# Designing a nanobody against a histidine kinase domain

The target is a bacterial signal transduction histidine kinase dimerisation/phosphoacceptor domain-containing protein.

Target sequence: MARSFSVEDLLARRPMDESPERHALFHRLNNQLGIILAHAELLEAKVPDAMNRARAGQIVASALEAMTTAKEIRRATDSPAQSQ

Starting nanobody, numbered sequentially along the chain: QVQLQESGGGLVQAGGSLRLSCAASGSFLRYLPRGWYRQAPGKEREFVATIDFGGDAYYADSVKGRFTISRDNAKNTVYLQMNSLKPEDTAVYYCAVSLGGDVGDTGSIDYWGQGTQVTVSS

The two are predicted to dock like this:
């Protein structure tokens, strides 16, 4: 949906596959995952014990996968035709 | 060791444009929201804009439609494109990061850049 934004567009309900509440929740989830990623990556860089460094690395990898999954869920709920 | 380095400030005539950059050291910062604040002489720092890791941007009402924030995660750099500048935009502009992810409140900011001066003449 490519058009100029207006007050009417902002106040009107978004297309059926996107609501302001779901958009805000996905934004919040992505922000929370970003915080997890930042701190886990920092731990991975600073922890001297090899086992705990590997655990931090797994947290980074899993959080990146969670962000990808969240994007897939958002895309599936934002599109009225998930197939086509 | 975290360092935020702003650049791109200067003197510009009203109606003109400037592009500010905020380069960050520390790769982990690319996952956190980055914000811009500004401080005019005798005033408190005020929120200008923020962009999160996913590219969602938020703006103060006073700059909405004129300023655009963007990020290049590969360079760990955030930009502020300032168009249609007005004399009231004159301020020192600061880059900001919160380790807790809340860049909308000055009390939550963990790191500030040194600032870059923007002066808009009439």
């Amino acid at each position: 949906m490519a058009r100029s934004f207006s007050v009417e567009d902002l106040l009107a309900r978004r297309p059926m596959d996107e609501s302001p509440e779901r958009h805000a929740l996905f934004h919040r989830l992505n922000n929370q995952l970003g915080i997890i990623l930042a701190h886990a990556e920092l731990l991975e860089a600073k922890v001297p014990d090899a086992m705990n460094r590997a655990r931090a690395g797994q947290i980074v990898a899993s959080a990146l996968e969670a962000m990808t999954t969240a994007k897939e869920i958002r895309r599936a709920t934002d599109s009225p035709a998930q197939s086509q | 060791q975290v360092q935020l380095q702003e650049s791109g400030g200067g003197l510009v005539q009203a109606g003109g444009s400037l592009r500010l950059s905020c380069a960050a050291s520390g790769s982990f910062l690319r996952y956190l929201p980055r914000g811009w604040y500004r401080q005019a002489p005798g005033k408190e720092r005020e929120f200008v804009a923020t962009i999160d890791f996913g590219g969602d941007a938020y703006y103060a009402d006073s700059v909405k439609g004129r300023f655009t924030i963007s990020r290049d995660n590969a360079k760990n750099t955030v930009y502020l494109q300032m168009n249609s500048l007005k004399p009231e935009d004159t301020a020192v502009y600061y880059c900001a990061v919160s380790l807790g992810g809340d860049v909308g409140d000055t009390g939550s900011i963990d790191y500030w850049g040194q600032g870059t001066q923007v002066t808009v003449s009439s």

All structures and binding effects here are computed predictions, and none has been measured.

## CDR1 and CDR3 against the target helix

The binder's Leu32, in CDR1, rests against the target's Ile35 and Ala38. In which direction does L32A push binding?

Prediction: Downward, compared with the starting design. The mutant has no reliable modelled pose. Alanine's lone methyl group probably cannot reach the nonpolar surface that leucine covers.

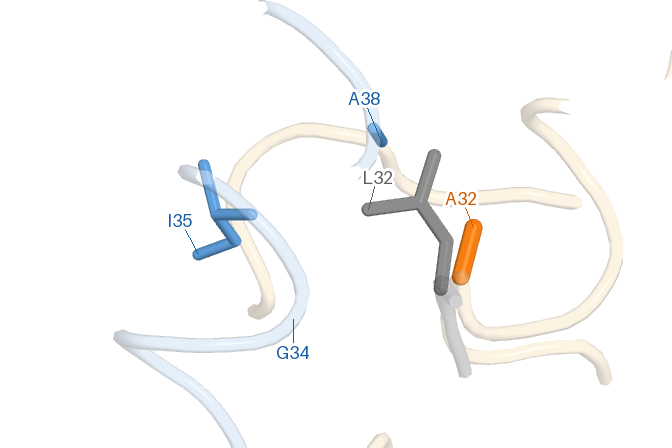
L32A laid onto the earlier pose near the target's Gly34, Ile35 and Ala38, with the old side chain gray, the new one orange and target residues blue. Each close-up shows one of several predicted models, with close polar atoms joined by dashes; a bond that most other predictions lack is treated as absent in the text.

The binder's Tyr31 lies across the target's Gly34, Leu37, Ala38 and Glu41, while Gly101 in CDR3 grazes the target's Asn31 and Ile35. Would a mutant with Y31K and G101H lose grip?

Prediction: Yes, its grip would loosen greatly. No dependable pose emerges. Lysine may cover the helix poorly and histidine may crowd it, but their effects cannot be separated.

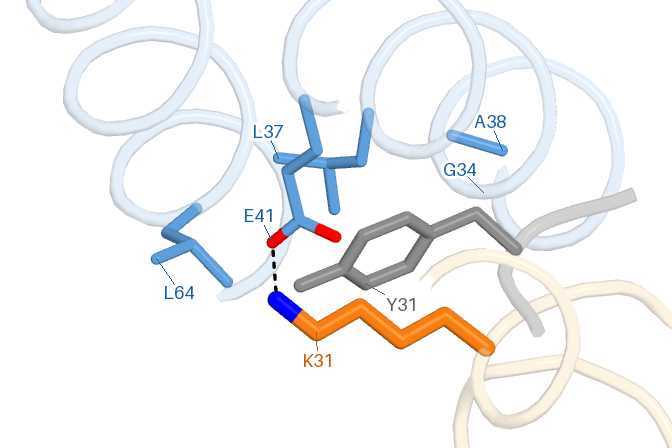
Y31K beside the target's Gly34, Leu37, Ala38, Glu41 and Leu64.

Return to the binder's Leu32, against the target's Ile35 and Ala38. Does L32W retain less affinity than the best design so far?

Prediction: Yes, it retains less. The pose is again uncertain. Since both alanine and tryptophan fall short, the site seems to suit a medium-sized nonpolar side chain.

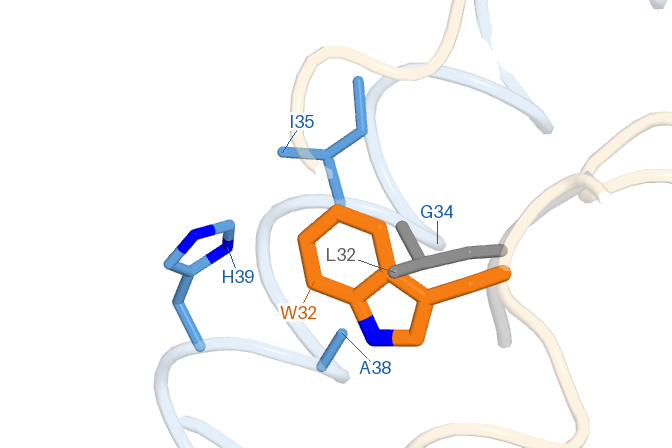
L32W laid onto the earlier pose by the target's Gly34, Ile35, Ala38 and His39.

Leu99, in the binder's CDR3, only brushes the target's Ile35 and His39. Which way does L99F push binding?

Prediction: Downward. The mutant cannot be placed with confidence. A rigid ring may fit this edge less easily than leucine, though such faint contacts explain little.

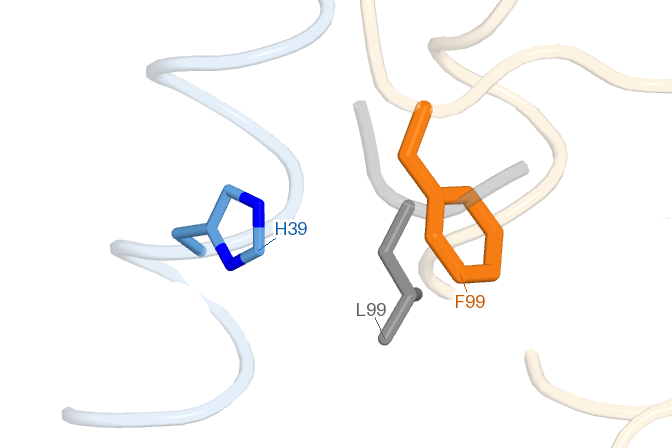
L99F next to the target's His39.

The binder's Pro33, in CDR1, makes glancing contact with the target's Asn31. If the P33Y mutant were made, would it lose grip?

Prediction: Yes, and by a large margin. No convincing pose remains. Proline restricts the backbone and may hold the neighbouring Tyr31 and Leu32 in place; tyrosine removes that restraint and adds bulk.

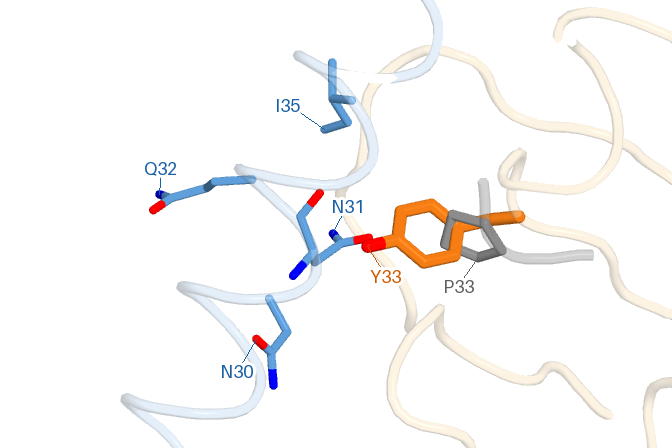
P33Y laid onto the earlier pose near the target's Asn30, Asn31, Gln32 and Ile35.

Ser27, in the binder's CDR1, hydrogen-bonds to the target's Glu41. Does S27Q retain less affinity than the best design so far?

Prediction: No, it retains about the same. The pose shifts, and glutamine only skims Glu41, so the serine's bond appears dispensable. The substitution is not kept.

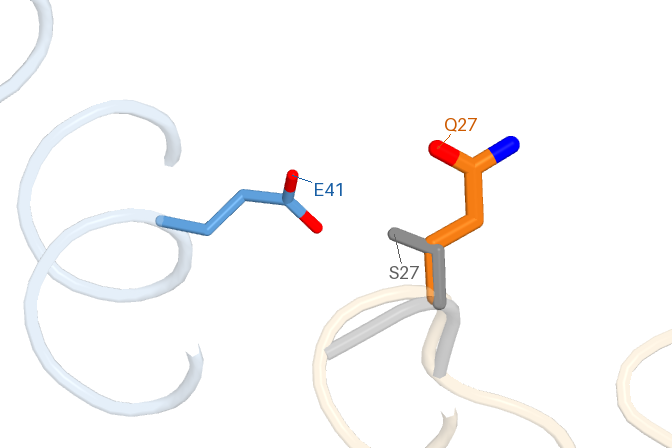
S27Q beside the target's Glu41.

Consider the binder's Pro33 again, lightly touching the target's Asn31. In which direction does P33H push binding?

Prediction: Downward. The pose is unreliable, though the setback is smaller than with tyrosine. Both results fit a position that needs proline's compactness or its hold on the loop.

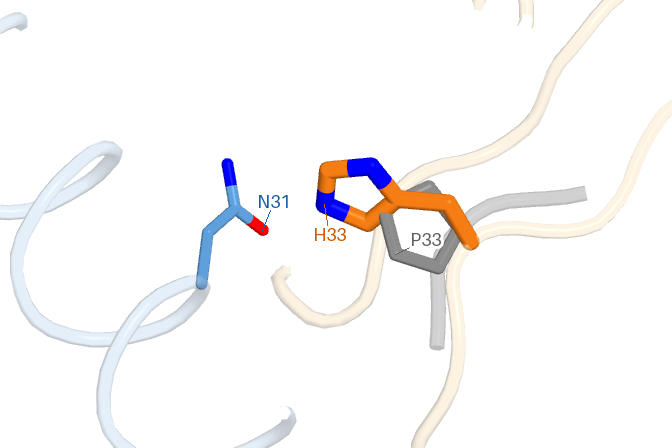
P33H beside the target's Asn31.

Together, the binder's Tyr31 and Leu32 cover the target's Gly34, Ile35, Leu37, Ala38 and Glu41. Would Y31H with L32A lose grip?

Prediction: Yes, its grip would loosen sharply. There is no trustworthy pose. The drop exceeds that of L32A alone, suggesting that the smaller, more polar histidine adds to the loss.

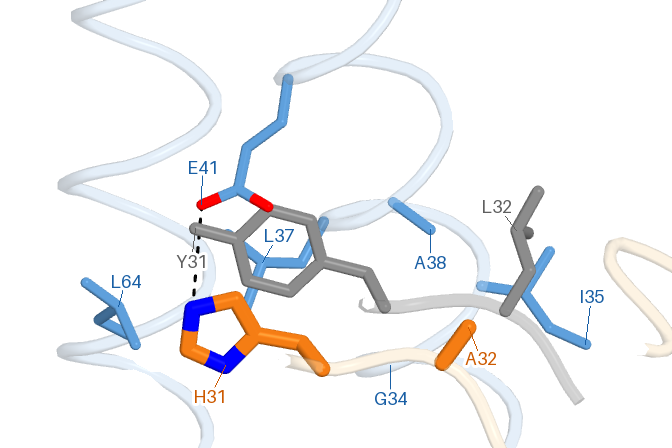
Y31H and L32A with the target's Gly34, Ile35, Leu37, Ala38, Glu41 and Leu64.

Y31F removes just the hydroxyl from the binder ring lying over the target's Gly34, Leu37, Ala38 and Glu41. Does this mutant retain less affinity?

Prediction: No, it retains roughly as much. In a shifted pose, phenylalanine keeps the first three contacts and lets go of Glu41. The ring probably does most of the work, since small glycine and alanine leave room on a helix for a flat side chain. The starting design remains the best so far.

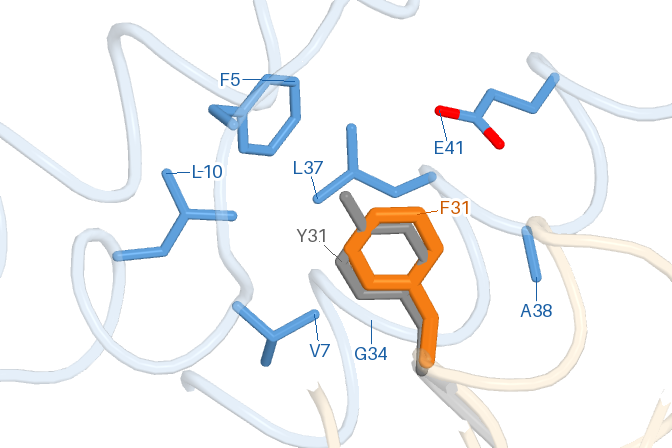
Y31F, with the old binder laid onto the new pose, among the target's Phe5, Val7, Leu10, Gly34, Leu37, Ala38 and Glu41.

## CDR2 and the target's His27

The binder's Asp52, in CDR2, sits against the target's His27 and hydrogen-bonds to it. Which way does D52F push binding?

Prediction: Upward. Phenylalanine gives up the hydrogen bond but packs against both His27 and the target's Asn31. A ring likely offers broader contact and costs less to remove from water than a carboxylate. D52F is carried forward.

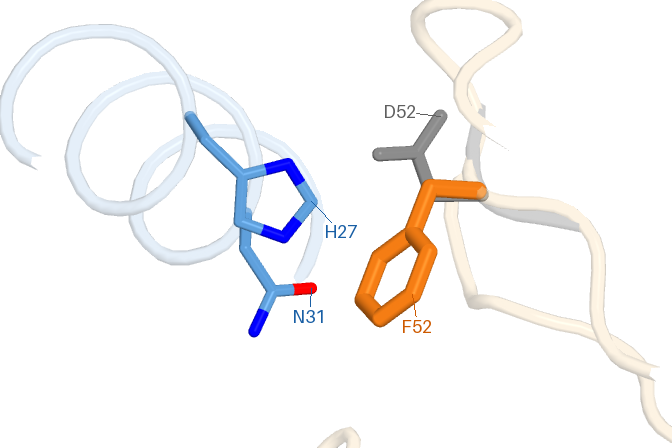
D52F, with the old binder laid onto the new pose, at the target's His27 and Asn31.

Also in CDR2, the binder's Thr50 contacts the target's Phe5, and Tyr58 contacts its Phe5, Leu10 and His27. Would T50S with Y58N lose grip?

Prediction: Yes, its grip would loosen. Ser50 makes no lasting contact, and Asn58 scarcely reaches His27. Both substitutions remove nonpolar surface, a plausible cause, but neither can be singled out.

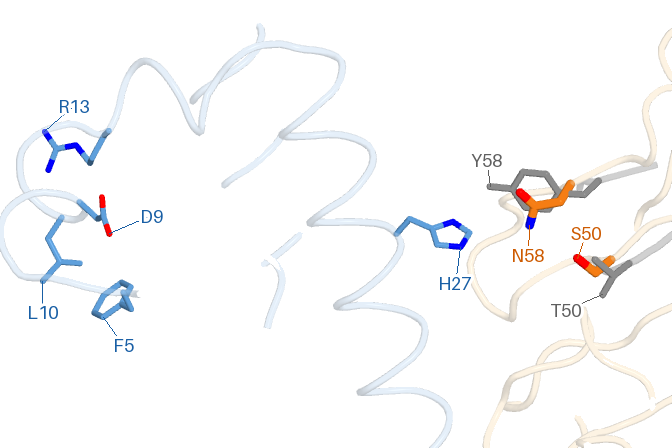
T50S and Y58N near the target's Phe5, Asp9, Leu10, Arg13 and His27.

The binder's Phe28, in CDR1, now packs against the target's Ala38, Glu41 and Leu42, with a backbone hydrogen bond to Glu41. Tyr58 still meets the target's Phe5, Leu10 and His27. Does F28Y with Y58F retain less affinity than the best design so far?

Prediction: No, it holds more. Tyr28 keeps the same contacts, and Phe58 adds the target's Asp9. Elsewhere, the binder's Phe52 reaches Phe5, its Gly55 backbone bonds to the target's Arg13, and its Lys64 forms a salt bridge with Asp9. Closer engagement of the target's N-terminal stretch may explain the gain, though neither substitution earns the credit alone. Both are carried forward.

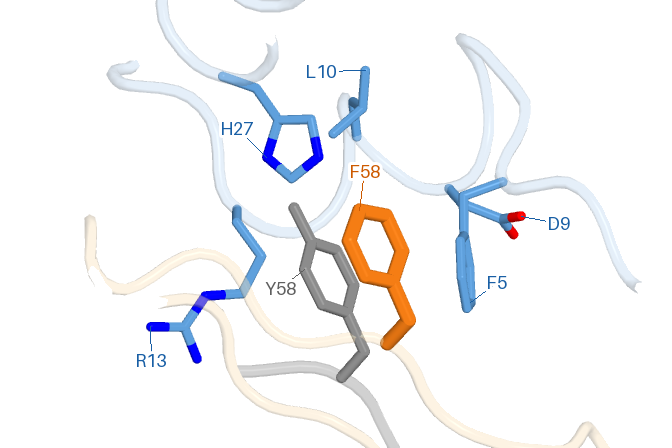
Y58F with the target's Phe5, Asp9, Leu10, Arg13 and His27.

## Across CDR1 and CDR2

The binder's Tyr31 still covers the target's Gly34, Leu37, Ala38 and Glu41, and now also hydrogen-bonds to Glu41. In which direction does Y31W push binding?

Prediction: Nowhere; it stays about level. Tryptophan keeps those contacts and extends to the target's Leu64 and Met67. However, the binder's Ser27 and Tyr28 lose their bonds to Glu41, and the Lys64 salt bridge disappears. Gains and losses seem to cancel, and tyrosine stays.

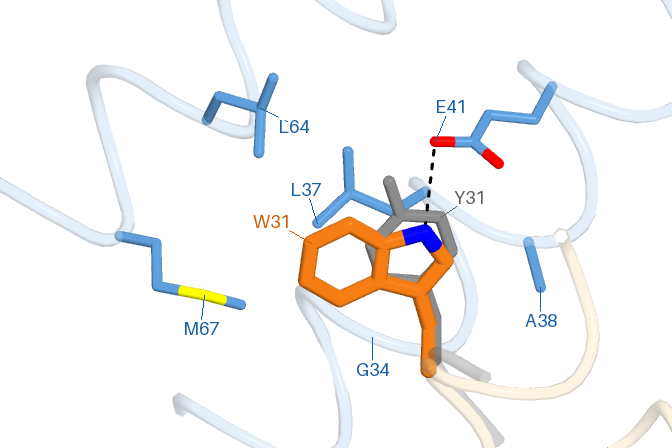
Y31W against the target's Gly34, Leu37, Ala38, Glu41, Leu64 and Met67.

Ala57, in the binder's CDR2, just grazes the target's Arg13. If the A57L mutant were made, would it lose grip?

Prediction: No, its grip would tighten. Leucine itself has no persistent target contact. The binder's Phe53 gains packing against the target's Leu37, and its Gly101 backbone bonds to the target's Asn31. Meanwhile, the binder's Phe47, Thr50 and Lys64 release the target's Arg3, Phe5 and Asp9, respectively. The benefit looks indirect, perhaps a reseating toward the helix. A57L is carried forward.

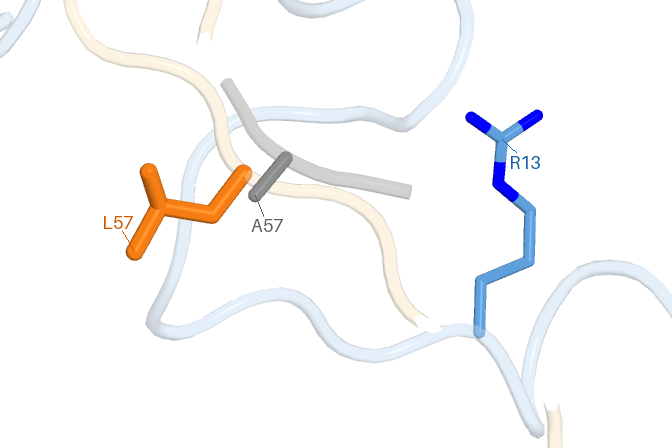
A57L near the target's Arg13.

The binder's Phe52 lies against the target's His27 and Asn31. Does F52L retain less affinity than the best design so far?

Prediction: Yes, far less. Leucine keeps only Asn31. The binder's Asp56 loses its bond to His27, Phe58 leaves that histidine too, and Phe53 leaves the target's Leu37. New backbone bonds from the binder's Gly54 to His27 and Asn31 do not compensate. Aspartate and phenylalanine both reach His27, so that contact probably matters more than nonpolar character alone.

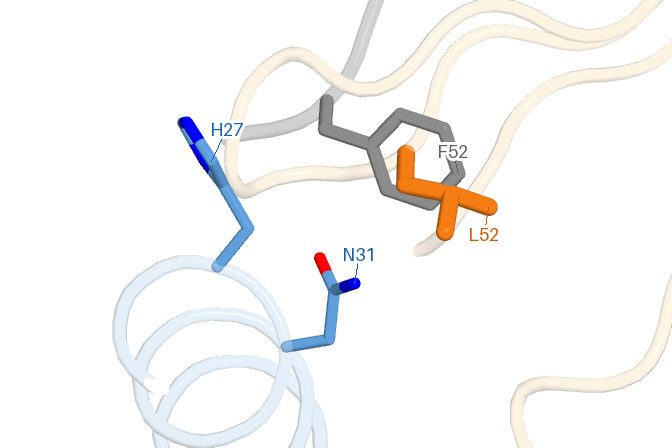
F52L at the target's His27 and Asn31.

Arg30, in the binder's CDR1, forms a salt bridge with the target's Glu41. Which way does R30Q push binding?

Prediction: Downward. Glutamine finds no stable partner, and the binder's Tyr28 also loses its backbone bond to Glu41. Arginine's charge and reach likely help secure this loop to the glutamate.

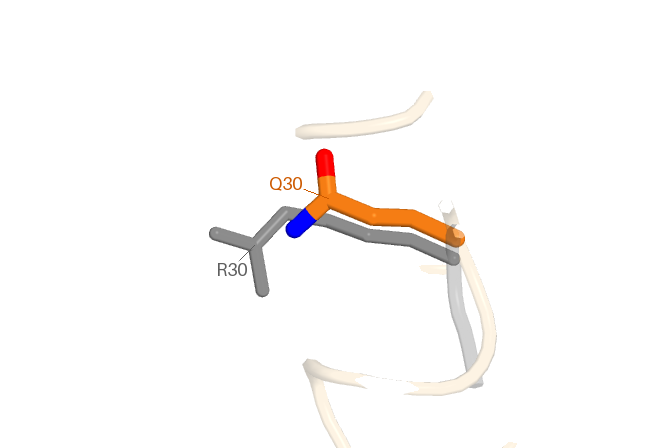
R30Q with the old binder laid onto the new pose and no target residue close enough to draw.

## CDR1 and CDR3 along the helix

Take the binder's Tyr31 again, spanning the target's Gly34, Leu37 and Ala38 and bonded to Glu41. Would Y31V lose grip?

Prediction: Yes, a great deal of it. No credible pose is found. Phenylalanine and tryptophan are both tolerated here, so short, branched valine probably lacks the broad, flat face this patch calls for.

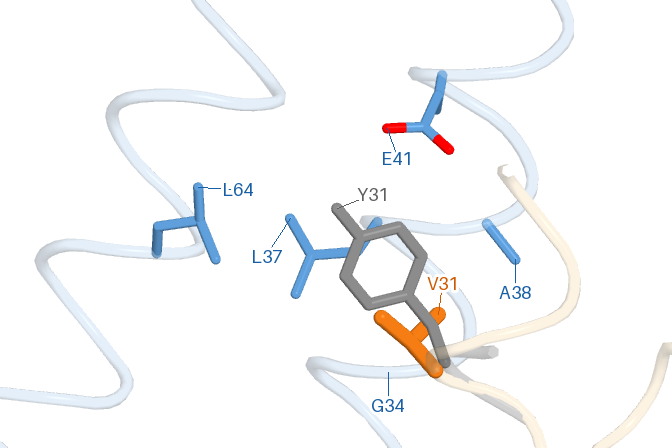
Y31V laid onto the earlier pose by the target's Gly34, Leu37, Ala38, Glu41 and Leu64.

The backbone of the binder's Gly101 hydrogen-bonds to the target's Asn31. Does G101S retain less affinity than the best design so far?

Prediction: Yes, much less. The bond is gone, and serine only brushes the target's Asn31 and Ile35. Glycine may allow a close approach or backbone bend that even a small side chain prevents, which would also fit the earlier mutant containing G101H.

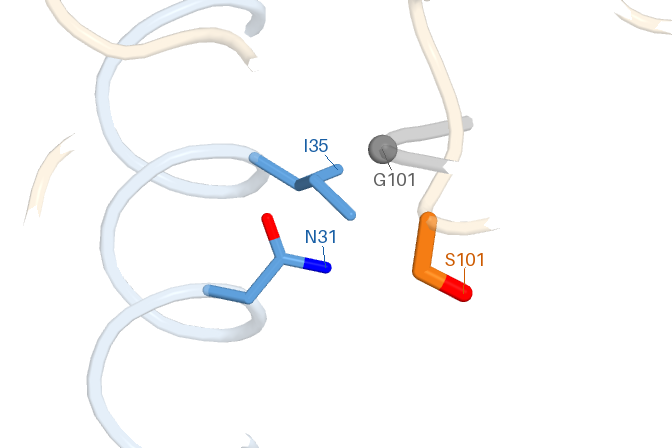
G101S beside the target's Asn31 and Ile35.

The binder's Tyr28 packs against the target's Ala38, Glu41 and Leu42 and bonds to Glu41 through its backbone, while Val103 in CDR3 has no steady contact. In which direction do Y28F and V103L together push binding?

Prediction: Downward. Phe28 keeps the backbone bond and the packing against Ala38 and Leu42, but no longer packs against Glu41. Leu103 just grazes the target's Phe5. The result is compatible with a preference for tyrosine at position 28, but either substitution could be responsible.

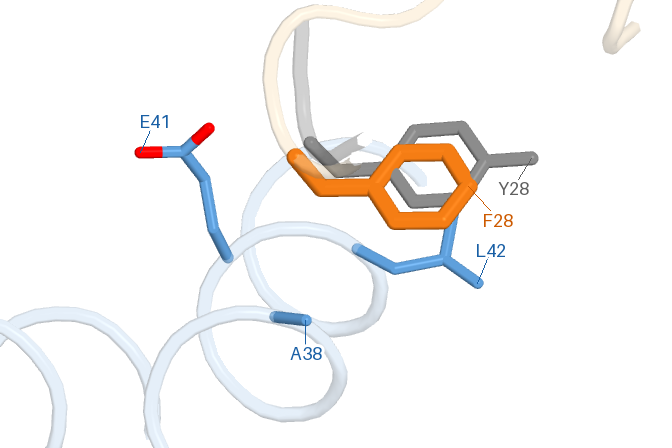
Y28F, with the old binder laid onto the new pose, at the target's Ala38, Glu41 and Leu42.

## What this target wants from a binder

The best design overall carries F28Y, D52F, A57L and Y58F. It is predicted to bind far better than the starting nanobody, with moderate confidence in the modelled interface.

Final sequence: QVQLQESGGGLVQAGGSLRLSCAASGSYLRYLPRGWYRQAPGKEREFVATIFFGGDLFYADSVKGRFTISRDNAKNTVYLQMNSLKPEDTAVYYCAVSLGGDVGDTGSIDYWGQGTQVTVSS

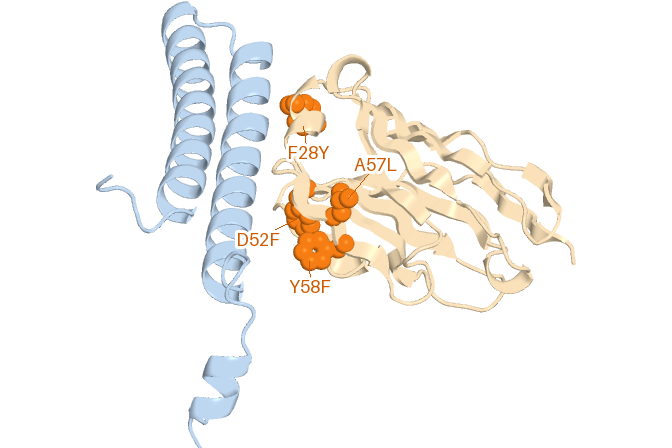
The final complex, with the target pale blue, the binder pale orange and the side chains that differ from the start as orange spheres.

The predictions favor covering the target's helical face from Gly34 to Leu42 with CDR1. That means a large aromatic ring at binder position 31, a medium nonpolar side chain such as leucine at 32, and proline behind them at 33. Tyr28 covers the Leu42 end, and Arg30 supplies a positive charge for the target's Glu41.

Around the target's His27, they favor phenylalanine at binder position 52, accompanied by the Phe58 ring and by Asp56, which hydrogen-bonds to the target's His23 and His27. The binder's Phe53 meets the target's Leu37 and Met67, and Leu57 seems to help indirectly. In CDR3, they favor keeping Leu99 and Gly101, whose backbones bond to the target's His39 and Asn31, respectively.

They argue against losing the ring at binder position 31, shrinking or enlarging Leu32, putting bulky rings at 33 or 99, neutralizing Arg30, replacing Phe52 with leucine, or giving position 101 a side chain.